Design review of a nanobody against SulA

The target is SulA, the protein that halts cell division during the SOS response in Gammaproteobacteria. The site combines a largely hydrophobic helical surface with an exposed strand edge and part of the N-terminal segment. The binder is a nanobody of 119 residues. All structures here are computed models, and the binding outcomes are predicted from them rather than measured.

Target sequence: MTNIARVIPQHTPNQKTASGVTELVLTSDSPEQLALLLPMIAFLSNSASDRWITWIAPHNISRDLLESYGVNTRFIRVIHAQDPQALLWITWEALSAGNSHTVISSPGKLSDKELSQLETAAAKGQCQGLLLRVR

Starting nanobody: EVQLVESGGGLVQAGGSLRLFCAASGFTVSKYWMAWLRQAPGKRREWVALISPTGVTFYAKSVKDRFTISRDNAKNTVSLQMNSLKPEDTAIYFCAKVSFEGNEMKVSWGQGTQVTVSS

This is the structural model for those sequences.
């Protein structure tokens, strides 16, 4: 079971991990909860200077929106995707490509096989996957 | 029991300064991400400032260079120094603890303190 502290340390020093997929559950659909999360991710990633944080996001999450909340988007790129089938494939590609250290996506409920495929992609790309899910 | 109590709000003239305090009990502030948020009348609660467990700070664009978040680990408090205040800074200000419990992100809030900036 992947511990969110591998990606976003809270109160215990975290061991760096080269790859893995972590599901993060948001207890509110509030945009403010997401806005708090992004600066935490950007700064906790010590390797942001050499590779991207890639966020595969709906169209209402834009670079301008992130900047309006004071998020430094120098290390973040946003890829917009709406089609559920394309979203899973784009997530797989981003994880495996090796040009991102963290990929953020909301691909919905995934089968065990789909999760295993994303774990394999993350290992190939030496990438951390953060799968956001609203409860 | 986790508890967050904000104080230091009040009425201040534009261009003035105010310092808010957040007293925390039931947890150690230096072990968590702590935040200030604000809610103006009729608007959504918006993020203002954030401080990491290791002391790294972040600010919303609208307050950067005017506001400073800090913490006092001995008093277990977080504070927000607000300088060059503008009428648009008028809001209820909330202190928040951000925690990750298992795979769930949780945000705990205080009751807030009112800041009113007159022109």
């Amino acid at each position: 079971m992947t511990n969110i502290a591998r990606v976003i340390p809270q109160h215990t020093p975290n061991q760096k991990t080269a790859s893995g997929v972590t599901e993060l559950v948001l207890t509110s659909d509030s945009p403010e909860q997401l806005a708090l999360l992004l600066p935490m991710i950007a700064f906790l990633s010590n390797s942001a200077s050499d590779r991207w944080i890639t966020w595969i996001a709906p169209h209402n999450i834009s670079r301008d929106l992130l900047e309006s909340y004071g998020v430094n988007t120098r290390f973040i790129r946003v890829i917009h995707a709406q089609d559920p089938q394309a979203l899973l494939w784009i997530t797989w590609e981003a994880l495996s490509a090796g040009n991102s250290h963290t990929v953020i996506s909301s691909p919905g409920k995934l089968s065990d096989k789909e999760l295993s495929q994303l774990e394999t992609a993350a290992a190939k790309g030496q990438c951390q996957g953060l799968l956001l899910r609203v409860r | 029991e986790v508890q967050l109590v904000e104080s230091g709000g009040g009425l201040v003239q534009a261009g003035g300064s105010l310092r808010l305090f957040c007293a925390a009990s039931g947890f150690t502030v230096s072990k968590y991400w702590m935040a200030w948020l604000r809610q103006a009348p009729g608007k959504r609660r918006e993020w203002v400032a954030l401080i990491s467990p290791t002391g790294v700070t972040f600010y919303a664009k609208s307050v950067k260079d005017r506001f400073t978040i800090s913490r006092d680990n001995a008093k277990n408090t977080v504070s927000l120094q607000m300088n060059s205040l503008k009428p648009e800074d008028t809001a209820i200000y909330f202190c928040a603890k951000v925690s990750f419990e298992g795979n769930e992100m949780k945000v705990s809030w205080g009751q807030g303190t009112q800041v009113t900036v007159s022109s």

Numbering runs sequentially along each chain and follows no antibody scheme. In the starting model, the binder's framework residues L37 and W47 rest on target L36, with W47 also reaching P39 and Y69. The CDR3 loop runs along the target strand at V25. Each candidate is made from the template, meaning the best design so far, and judged against it.

The first candidate is N103G, at a CDR3 residue whose backbone hydrogen bonds to that of target V25. Relative to the template, predicted binding deteriorates sharply, and the model finds no reliable placement for the binder. Glycine can make the same backbone bond, so the cost may come from added flexibility where the loop has to align with the strand.

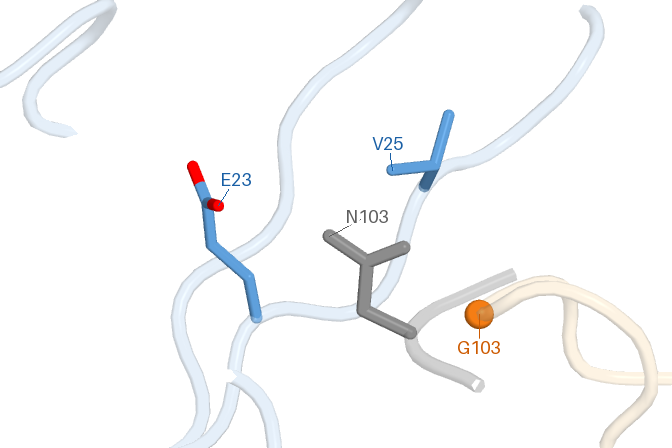
N103G near target E23 and V25, with the old side chain in gray, the new one in orange and target residues in blue. Here and below, any dashes link polar atoms that lie close in one sampled model; the description keeps to bonds found in a majority of the models.

Y32H+G102S alters positions in CDR1 and CDR3 that have no steady contact with the target. The pair is predicted to make the nanobody a looser binder than the template, and its position on SulA becomes uncertain. Contacts do not explain this result, and neither change can be singled out.

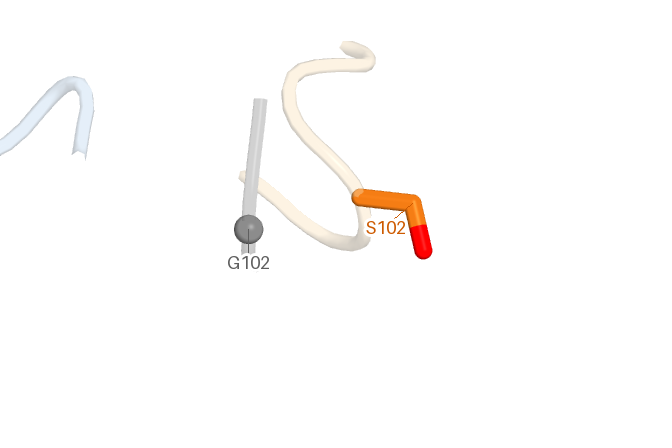
G102S, with no target residue near enough to be drawn.

M105L changes a CDR3 residue that lies against target L26, Q33, L36 and L37 and makes backbone hydrogen bonds to V25 and Q33. Predicted affinity after M105L stands far below that of the template, with no dependable bound arrangement. Leucine is also hydrophobic, which suggests that shape matters here: a branched side chain may not fit where the slender, flexible methionine does.

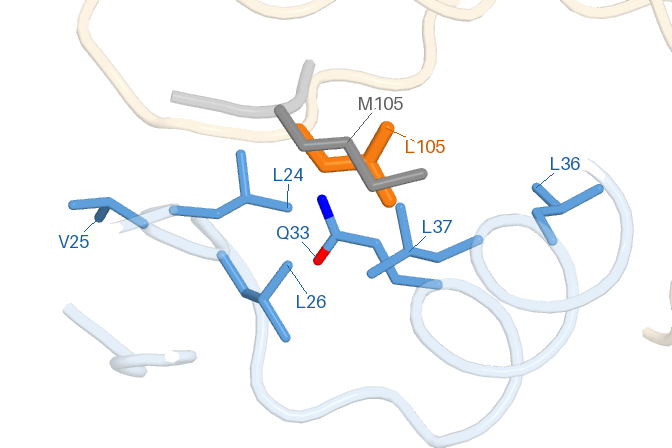
M105L laid onto the template's pose, among target L24, V25, L26, Q33, L36 and L37.

F100R replaces a CDR3 ring that touches target I4, I8, Q10, L24 and M40. Modelled binding deteriorates greatly against the template, and no convincing complex forms. Arginine probably suffers from bringing a charge into a mostly nonpolar patch while giving up the ring's flat packing surface.

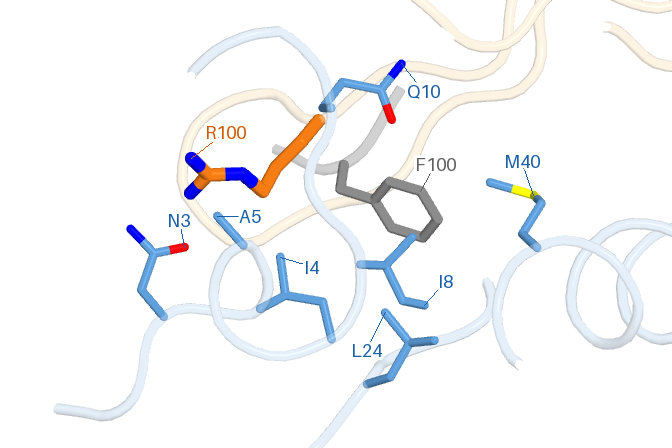
F100R overlaid on the template's pose, with target I4, I8, Q10, L24 and M40.

W33Y+P53A changes a CDR1 tryptophan resting on target M40 and L44, along with a CDR2 proline that grazes Q10. The result is expected to bind more loosely than the template, and its contacts cannot be assigned with confidence. A smaller ring may cover M40 less well, or CDR2 may lose rigidity without its proline.

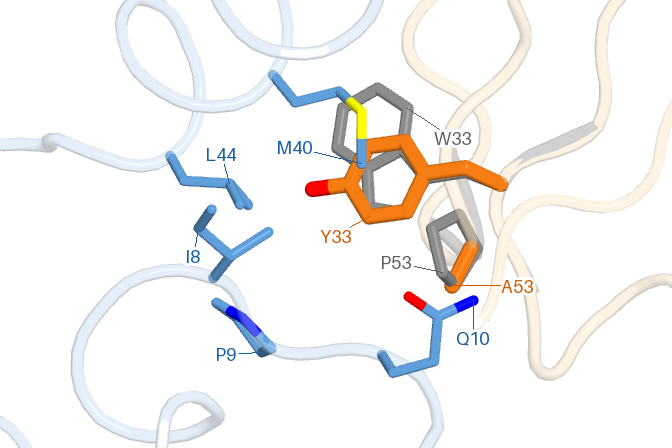
W33Y+P53A placed on the template's pose, beside target I8, P9, Q10, M40 and L44.

W33F+F100L changes two aromatic binder residues that both contact target M40. Computed affinity after the pair stands far below the template's, and the binder has no settled position. Both replacements are hydrophobic but smaller, so nonpolar character alone seems insufficient, although the share of each change is unknown.

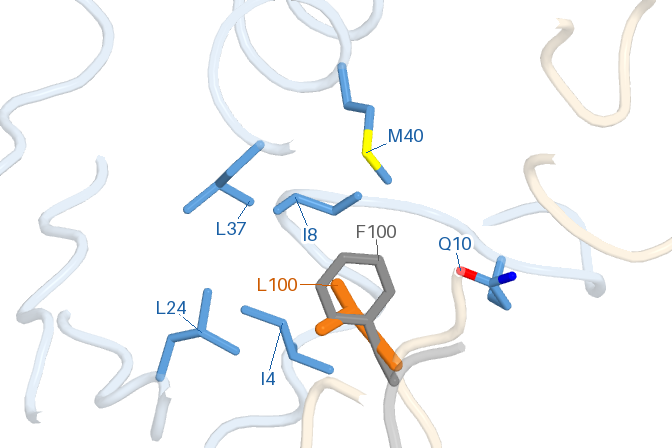
F100L set onto the template's pose, with target I4, I8, Q10, L24, L37 and M40.

A35S+F58M combines a change in CDR1, where alanine lightly brushes target L36, with one in CDR2, where phenylalanine lies against target F43. Relative to the template, predicted binding improves, and this candidate becomes the new template. S35 still only brushes L36, and M58 keeps the contact with F43. Elsewhere, binder W33 gains target F43, binder M105 gains target L24, and binder K61 forms a backbone hydrogen bond with target S68. These scattered gains suggest that the whole binder seats a little differently, but neither change can take the credit alone.

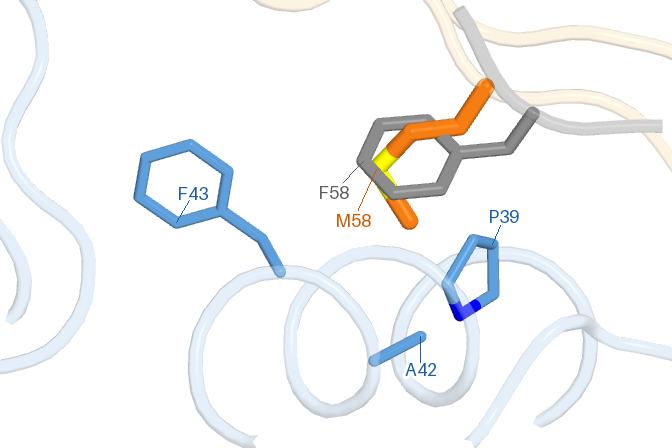
F58M beside target P39, A42 and F43.

T54Y+E104F replaces a CDR2 threonine touching target H11 and a CDR3 glutamate that touches V25 and forms a salt bridge with R135. The prediction is a much looser binder than the template, with no trustworthy docking. Phenylalanine cannot keep the salt bridge, and either new ring may be too bulky for its position.

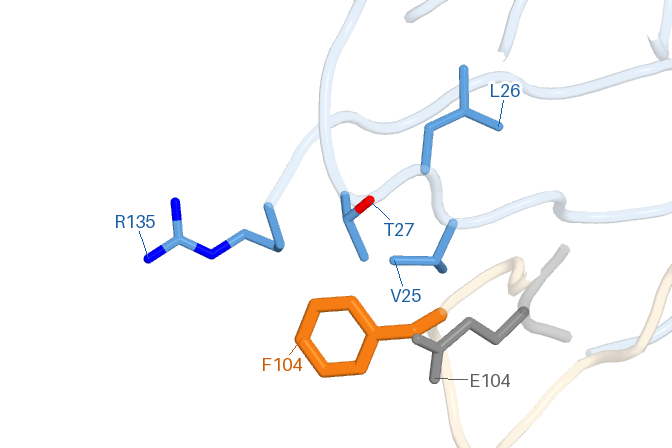
E104F with target V25, L26, T27 and R135.

N103F returns to the CDR3 asparagine, which in this template lies against target V25 as well as bonding to its backbone. Predicted affinity after N103F stands far below that of the template, and the complex is poorly defined. Since glycine also fares badly, the position appears to suit a modest polar side chain that neither loosens the loop nor crowds the strand.

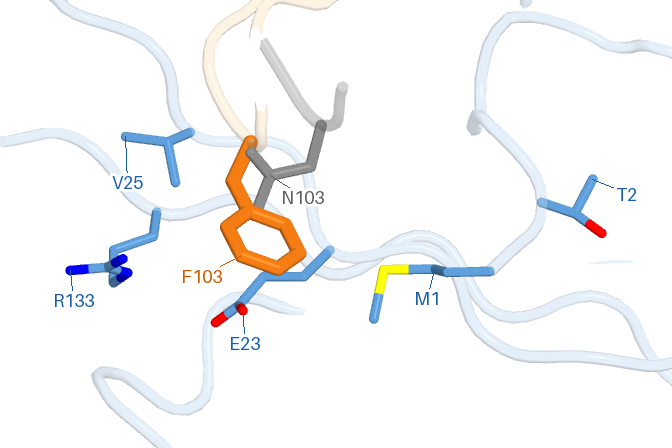
N103F near target M1, T2, E23, V25 and R133.

F100H changes the CDR3 ring that now sits against target I4, L24 and M40. Computed binding deteriorates steeply relative to the template, leaving no reliable contacts to read. Histidine is aromatic but smaller and more polar. Taken with the arginine result, this points to a need for a large nonpolar surface.

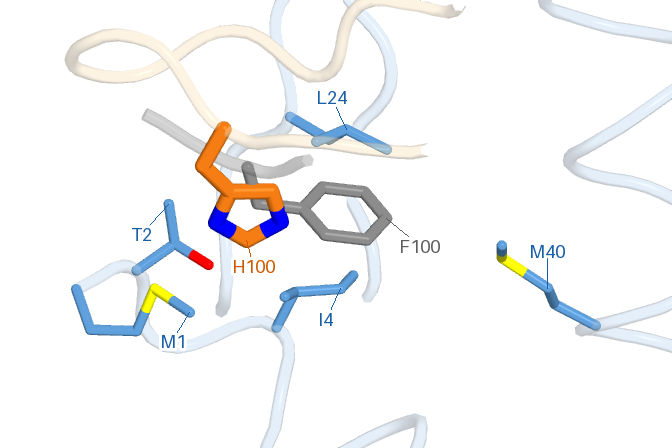
F100H superimposed on the template's pose, with target M1, T2, I4, L24 and M40.

E104L changes only the binder glutamate that contacts target V25 and pairs with R135. It is predicted to make the nanobody a looser binder than the template. Leucine still touches V25 and also reaches T27, but the salt bridge is gone. The charge pair is probably worth more than the added packing, which would also fit the earlier candidate containing E104F.

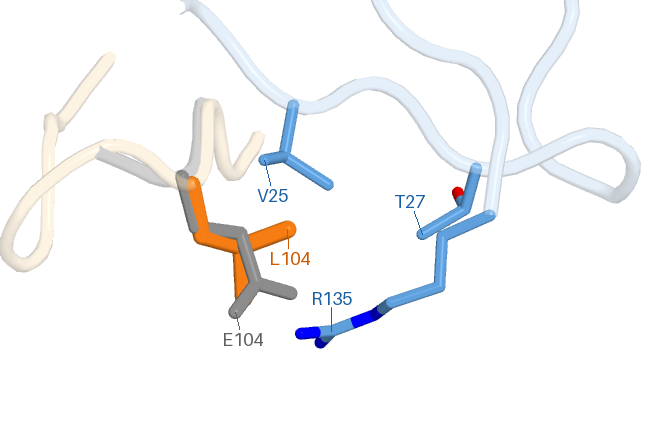
E104L next to target V25, T27 and R135.

P53H+N103Y alters the CDR2 proline, now in contact with target Q10, and the CDR3 asparagine paired with V25. Modelled affinity after these changes stands far below the template's, without a credible bound position. Tyrosine may crowd the strand as phenylalanine seems to, though the histidine could also contribute.

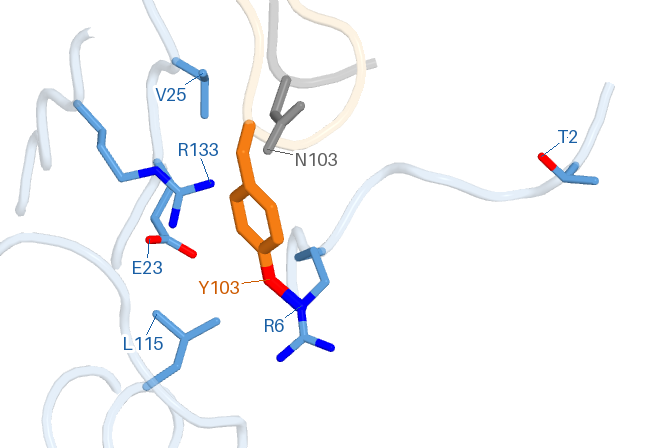
N103Y among target T2, R6, E23, V25, L115 and R133.

L50R changes a CDR2 leucine that rests on target P39. Against the template, predicted binding deteriorates severely, and the model cannot place the binder with confidence. A long, charged side chain is likely hard to bury against this nonpolar stretch of helix.

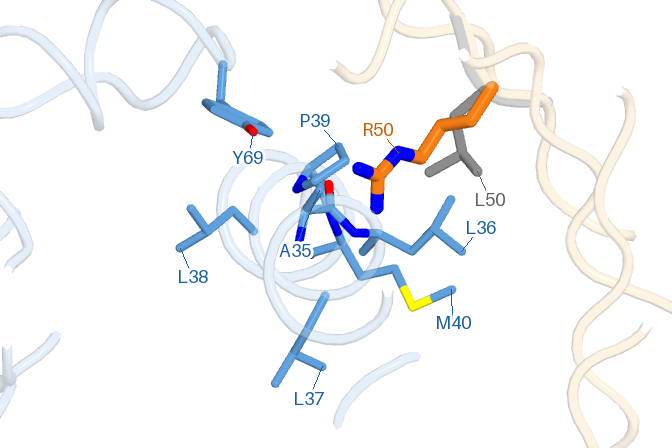
L50R laid onto the template's pose, facing target L36, P39, M40 and Y69.

T54L replaces the CDR2 threonine that touches target H11. The change is expected to give a looser binder than the template. Leucine contacts target T12 instead, and binder M105 loses its contact with target L24. A larger side chain may shift the fit against the N-terminal segment, a reading consistent with the candidate containing T54Y.

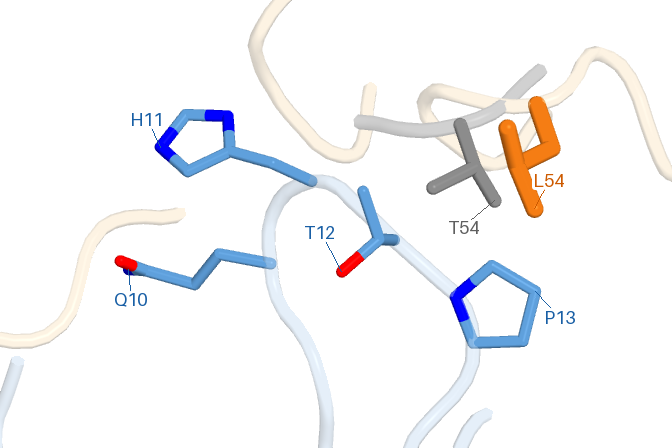
T54L alongside target Q10, H11, T12 and P13.

W33M+V98Y changes the CDR1 tryptophan, now against target I8, M40 and F43, and a CDR3 valine on L36 and M40. Computed affinity after the pair stands far below that of the template, and no well-defined complex emerges. Losing the broad ring or forcing tyrosine into a valine's space could each account for it.

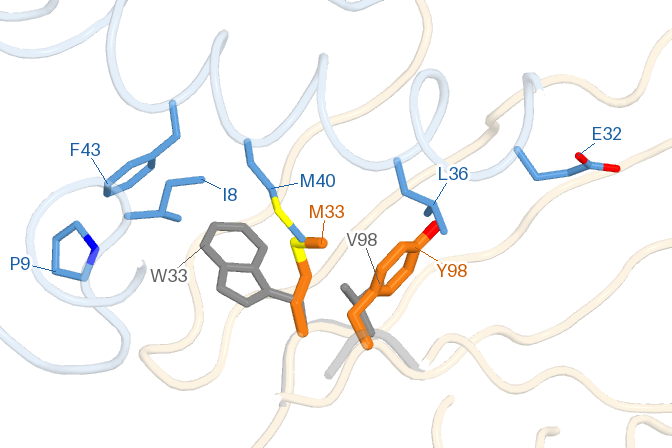
W33M+V98Y overlaid on the template's pose, with target I8, L36, M40 and F43.

L50I revisits the CDR2 leucine on target P39. Relative to the template, predicted binding improves, and the change is carried forward. Isoleucine touches the same proline, so the contacts alone do not explain the gain. Unlike arginine it keeps the position nonpolar, and its branch nearer the backbone may fit more snugly.

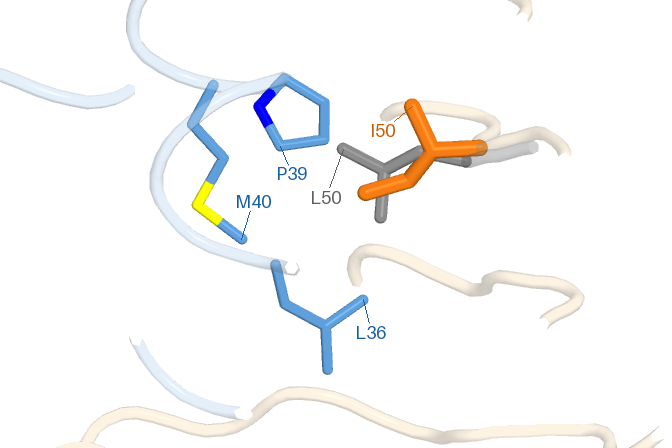
L50I beside target L36, P39 and M40.

V107I adds a carbon to a CDR3 side chain that touches target L36. It is predicted to make the nanobody a tighter binder than the template, and it is kept. Isoleucine retains L36 and extends to target E32 and Q33. Binder R45 gains a salt bridge with E32 and binder F100 regains target I8, while binder M105 loses its backbone bond to target V25. Fuller packing on the helix and the new charge pair plausibly outweigh that loss.

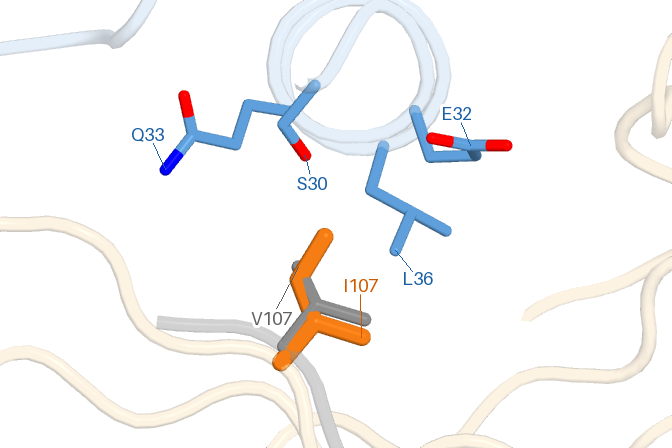
V107I with target S30, E32, Q33 and L36.

The best design in the series is A35S+L50I+F58M+V107I. Its predicted binding is far better than that of the start, and its interface is modelled with confidence.

Final nanobody: EVQLVESGGGLVQAGGSLRLFCAASGFTVSKYWMSWLRQAPGKRREWVAIISPTGVTMYAKSVKDRFTISRDNAKNTVSLQMNSLKPEDTAIYFCAKVSFEGNEMKISWGQGTQVTVSS

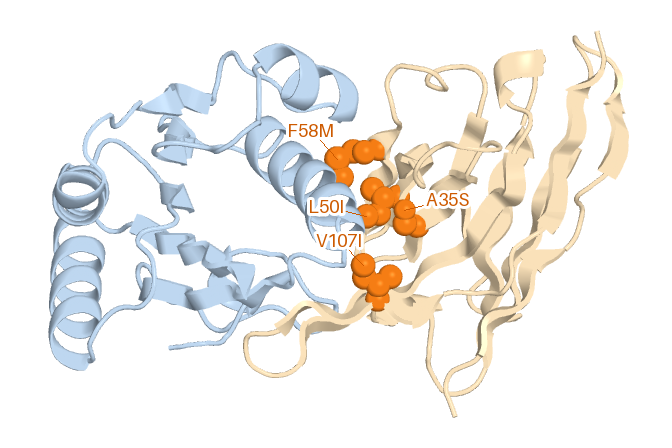
The whole final complex, with SulA in pale blue, the nanobody in pale orange and the side chains that differ from the start as orange spheres.

The predictions favor a binder that covers the helical surface at target L36, P39, M40 and F43 with closely fitted hydrophobic side chains. Single changes support phenylalanine at binder position 100 against target I4, I8, L24 and M40, unbranched methionine at 105 between strand and helix, and isoleucine at both 50 and 107. Binder W33, V98 and M58 add to this cover, but the evidence for them, as for S35, comes only from paired changes. Framework L37 and W47 also lie on the helix and remain untested.

Around that core, the predictions favor binder N103 pairing with the backbone of target V25, an acidic E104 opposite target R135, and a small residue such as T54 near the N-terminal segment. Binder R45 supplies a further charge pair with target E32. The models argue against arginine in the nonpolar patches, histidine at 100, leucine at 105, glycine or an aromatic ring at 103, and trading the salt bridge at 104 for hydrophobic contact. Even positions without steady target contacts call for care. Modest adjustments of size and branching give the predicted gains in this series, but their value depends on the position.